Changing a nanobody against a plant hexosyltransferase

The surface this nanobody covers on a hexosyltransferase from Pentapetalae is made of helical stretches, nearby loops and a little strand, with aromatic and aliphatic side chains set among charged ones. Every structure and outcome here is computed rather than measured, with effects on binding inferred from models of the complex.

Target: MAPEAVTSTMINVVPKRAYVTFLAGNGDYIKGVVGLAKGLRKAKSAYPLVVAILPDVPQEHRRILESQGCIVREIVPLSPPESQTNFAMAYYVINYSKLRIWEFVEYDKMIYLDGDIQVFDNIDHLFDLSDGYFYADFLNMYFKDIYKPLPPIYNLVLAMLWRHPEKFDFEKIKVAHYCAAGSKPWRYTGEEENMQREDIKILVKKWRDIYEDESLDYKNFSSNVIAQPLIKALSEAGVVEENNAPSAA

Starting nanobody: QVQLQESGGGLVQAGGSLRLSCAASGRTDSIFVVGWFRQAPGKEREFVATIFGITGSTYYTDSVKGRFTISRDNAKNTVYLQMNSLKPDDTAVYYCAALVGPRFGARRAETYDYWGQGTQVTVSS

Numbering runs sequentially along each chain, without an antibody scheme. In each round a script changes the parent sequence, meaning the best design so far.

The first round changes R to K at position 27, Y to N at 59 and A to M at 109, and predicted affinity stays about level. Only position 59, in CDR2, has steady contact with the target. Its tyrosine hydrogen-bonds to target E103 and lies against V105, whereas asparagine keeps just the V105 contact. The binder also shifts, losing contacts with target R100 and D131. That hydrogen bond may be dispensable, though the other changes could mask a cost. The parent sequence is retained.

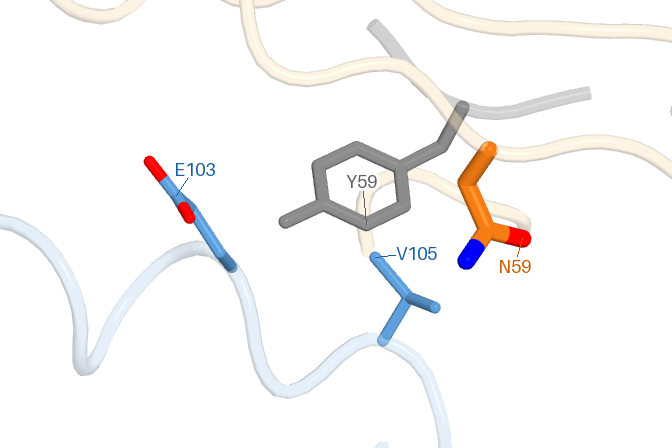
Y to N at binder position 59 beside target E103 and V105, with the old side chain gray, the new one orange and target residues blue. These views use one predicted model apiece and draw its polar contacts as dashes; the description keeps to bonds found in a majority of the models.

Next comes S to G at position 57 in CDR2, and predicted affinity rises. Serine hydrogen-bonds to target R100 and E103, while glycine only grazes E103. The binder settles differently: its I54 gains target Y142, and its T55 trades packing on E103 for L99. Removing the side chain, or freeing the backbone, plausibly allows nonpolar contacts worth more than the lost bonds. This becomes the parent sequence.

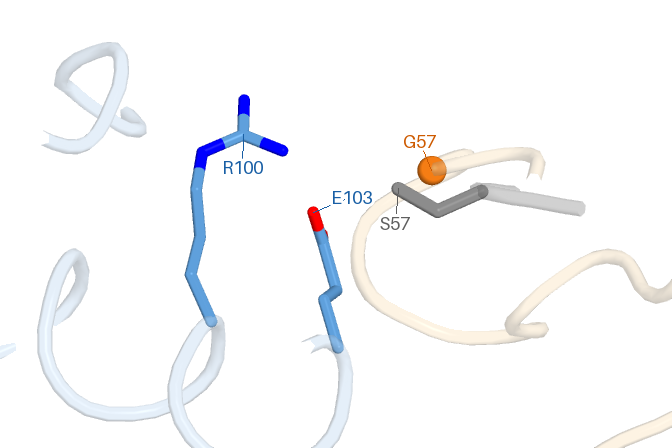
S to G at binder position 57, with target R100 and E103.

Round three combines I to V at 54, G back to S at 57 and R to G at 107, and the modelled interface deteriorates sharply. Serine recovers its hydrogen bonds, but the shorter valine leaves target Y142 and F143 and merely brushes Y96 and L99. In CDR3, glycine gives up the arginine's packing on target V105 and E106 and its hydrogen bond to the E106 backbone. The previous round suggests serine accounts for some of the loss; the other two changes cannot be separated. None is kept.

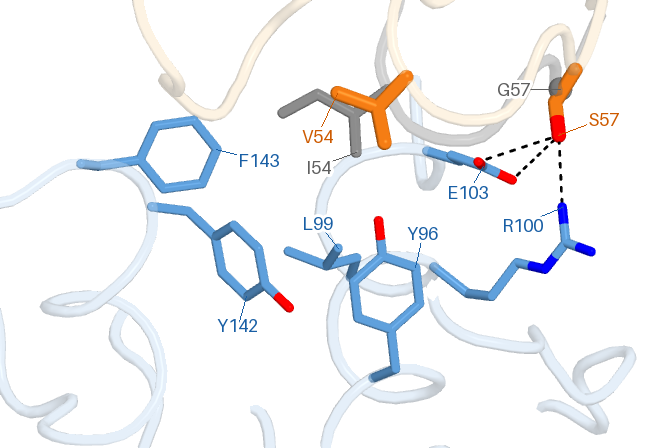
I to V at binder position 54 and G to S at 57, with target Y96, L99, R100, E103, Y142 and F143.

Changing F to H at position 52 in CDR2 is predicted to diminish binding. Phenylalanine spans target W102, E103 and V105. Histidine no longer reaches V105, and binder I54 loses target F143. Gains elsewhere, including a salt bridge from binder R107 to target D108, do not compensate, so the larger, less polar ring seems the better fit and stays.

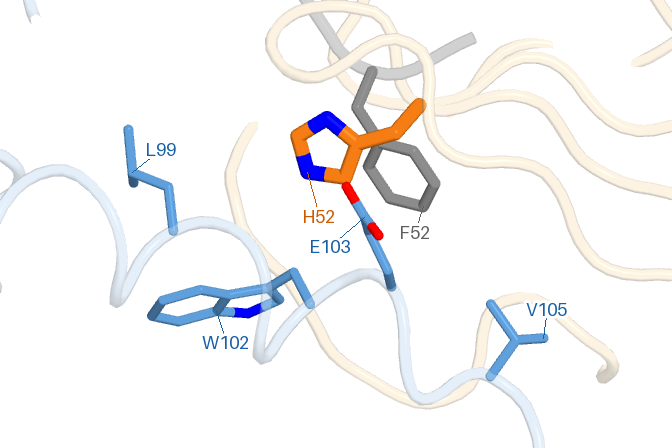
F to H at binder position 52, with target L99, W102, E103 and V105.

Round five makes P to N at 102, G to L at 105 and A to I at 106, all in CDR3, and predicted affinity falls steeply. In the parent sequence, the proline rests against target W102, F143 and I146, while the glycine skims Y107 and D108 and the alanine skims V105. The variant cannot be placed reliably, so there are no new contacts to read. Losing proline's rigidity or crowding the small positions could each be responsible. The changes are dropped.

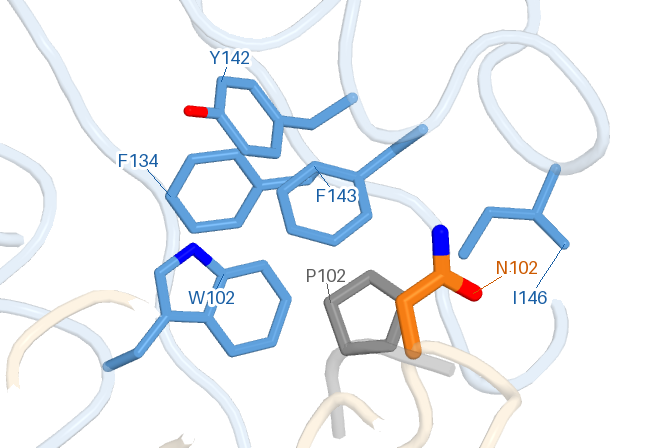
P to N at binder position 102, with target W102, F134, Y142, F143 and I146.

With F to I at position 32 in CDR1, the design underperforms in silico. Phenylalanine touches both target W102 and F143, but isoleucine holds only F143, and binder F104 also loses target K109. A branched chain apparently cannot bridge the two rings as a flat aromatic does, so phenylalanine remains.

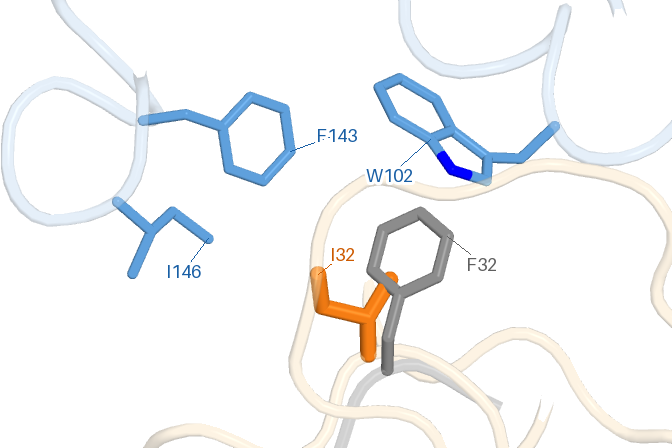
F to I at binder position 32, with target W102, F143 and I146.

Round seven changes F to L at position 104 in CDR3, and predicted affinity falls. The ring sits among target I101, W102, K109 and M110. Leucine loses I101 and picks up D108, and as the binder shifts, its R103 loses a salt bridge to target D131. Leucine may be too short to fill this site, and it is not adopted.

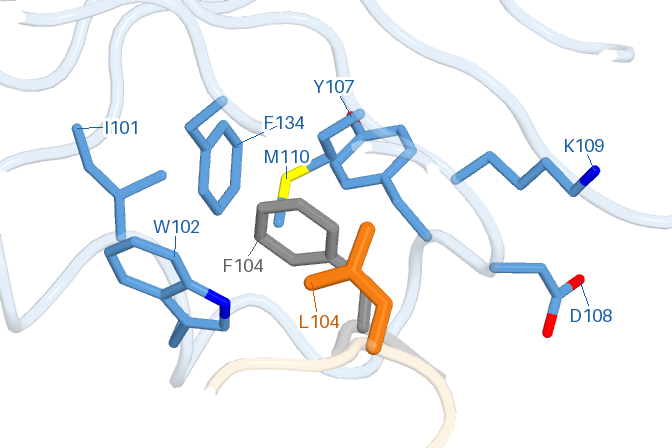
F to L at binder position 104, with target I101, W102, Y107, D108, K109, M110 and F134.

Together, F to S at 32, R to V at 103 and A to V at 106 are predicted to diminish binding greatly. Serine loses target F143 and scarcely meets W102. Valine at 103 lies against W102 but cannot form the arginine's salt bridge with D131, while valine at 106 makes fuller contact with target V105. Binder P102 and F104 both come off W102. Poorer cover of that tryptophan and the missing charge pair are both plausible causes. The parent sequence stands.

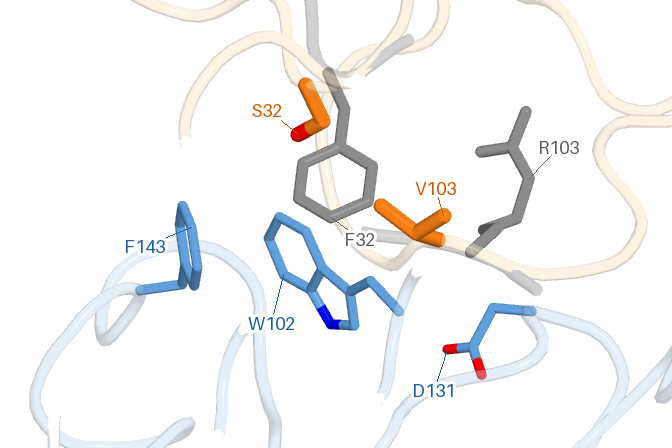
R to V at binder position 103 and F to S at 32, with target W102, D131 and F143.

In round nine, F to L at position 32, the modelled interface deteriorates. Like isoleucine, leucine keeps target F143 and loses W102. Binder P102 also leaves W102, and binder I54 leaves F143. Hydrophobicity alone appears insufficient here, and the change is discarded.

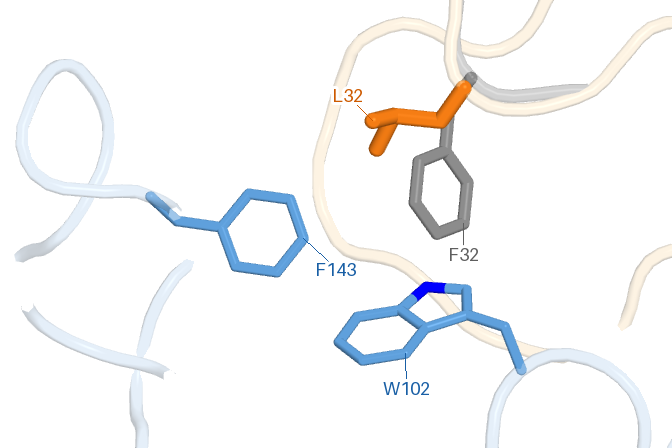
F to L at binder position 32, with target W102 and F143.

Round ten brings V to T at 33, G to V at 101 and A to V at 109, and the design outperforms its parent in silico. None of the new side chains touches the target steadily, and position 101 even loses glycine's light contact with target I146. The contacts do not explain the gain. An effect on the shape of CDR1 or CDR3 is conceivable, but no single change can be credited. All three enter the parent sequence.

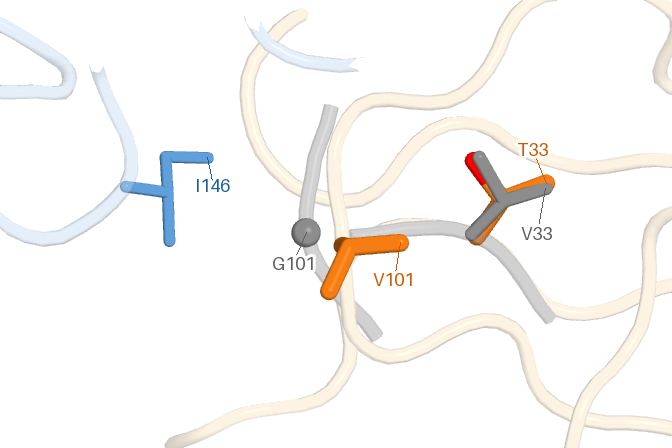
G to V at binder position 101 and V to T at 33, with target I146.

With F to V at position 104, predicted affinity falls a long way. Phenylalanine in this parent contacts target I101, W102 and M110. Valine keeps M110 and meets D108, K109 and F134, but misses both I101 and W102. As with leucine, the likely problem is reach, now with a still shorter side chain. Phenylalanine is kept.

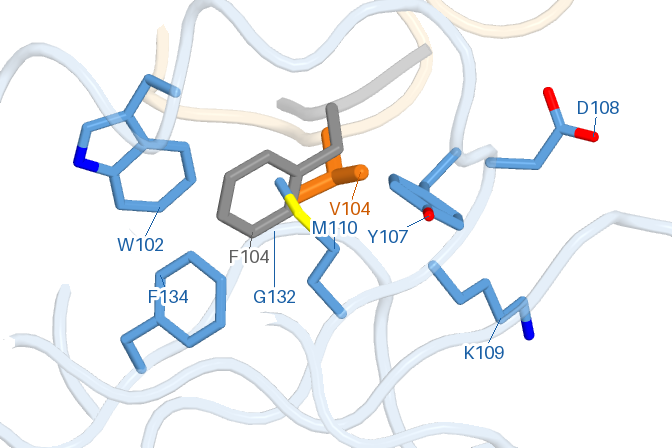
F to V at binder position 104, with target W102, Y107, D108, K109, M110, G132 and F134.

Round twelve changes F to I at 52, Y to S at 59 and P to R at 102, and the design badly underperforms in silico. Isoleucine loses target V105, and serine retains only a glancing contact with it. Arginine keeps target F143 but gives up proline's packing on W102 and I146 and its backbone hydrogen bond to W102. A long, charged chain probably suits this nonpolar patch poorly, though the blame cannot be divided. The parent sequence is unchanged.

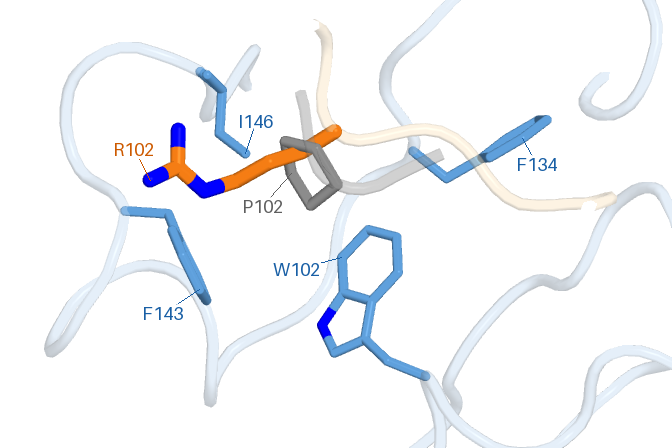
P to R at binder position 102, with target W102, F134, F143 and I146.

Changing F to W at position 104 leaves predicted affinity essentially unchanged. Tryptophan preserves the contacts with target I101, W102 and M110, adds K109 and hydrogen-bonds to the I101 backbone, while binder P102 loses its bond to W102. The site seems to accept either large aromatic, and with no clear gain phenylalanine stays.

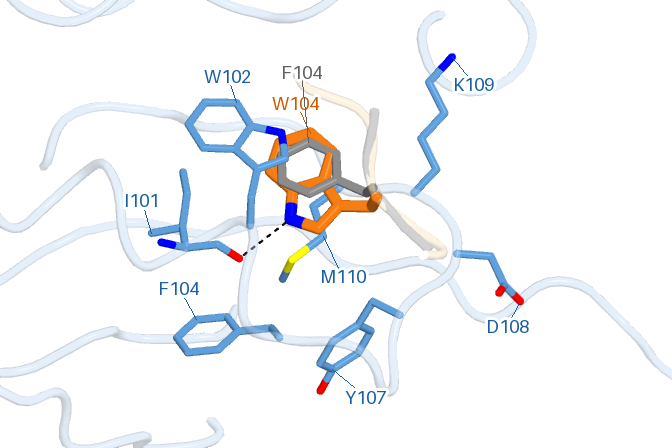
F to W at binder position 104, with the target's I101, W102, F104, Y107, D108, K109 and M110.

Round fourteen makes F to S at position 32 on its own, and the modelled interface deteriorates. Serine has no steady contact where the ring met target W102 and F143. Binder I54 also loses target Y142, and binder P102 loses I146 and its hydrogen bond to W102, suggesting that the ring helps seat the other loops. The change is not carried forward.

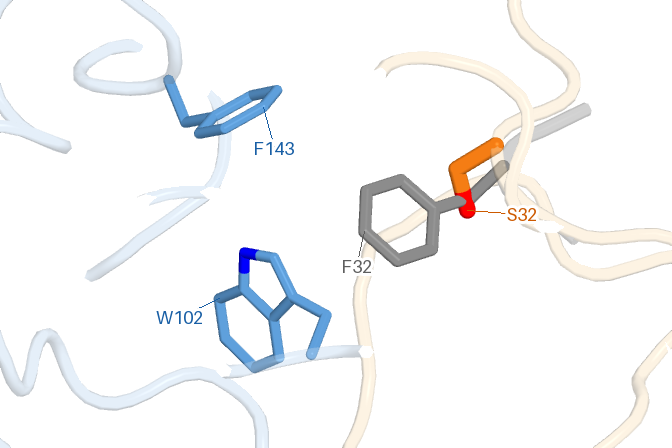
F to S at binder position 32, with target W102 and F143.

The best design is therefore that of round ten, carrying V to T at 33, S to G at 57, G to V at 101 and A to V at 109. It far outperforms the starting nanobody in silico, and its interface is predicted with confidence.

Best design: QVQLQESGGGLVQAGGSLRLSCAASGRTDSIFTVGWFRQAPGKEREFVATIFGITGGTYYTDSVKGRFTISRDNAKNTVYLQMNSLKPDDTAVYYCAALVVPRFGARRVETYDYWGQGTQVTVSS

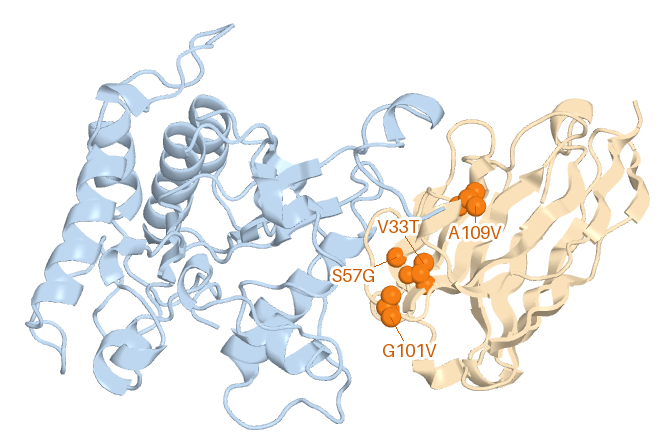
The whole final complex, with the target pale blue, the binder pale orange and side chains that differ from the start as orange spheres.

What the predictions favor on this target is nonpolar cover around its W102 and F143. Binder position 32 does best with a phenylalanine bridging those rings, position 52 with a phenylalanine extending to target V105, and position 104 with phenylalanine or tryptophan reaching target I101 and W102. Glycine is preferred to serine at binder 57, despite serine's hydrogen bonds.

Binder I54 and P102 complete the nonpolar patch, while R103 pairs with target D131 and R107 lies along V105. These look worth keeping, although each was changed only alongside others, and the same caution applies to keeping T33, V101 and V109 as a set. The models chiefly warn against replacing the aromatics at 32, 52 and 104 with smaller side chains, whether aliphatic or polar.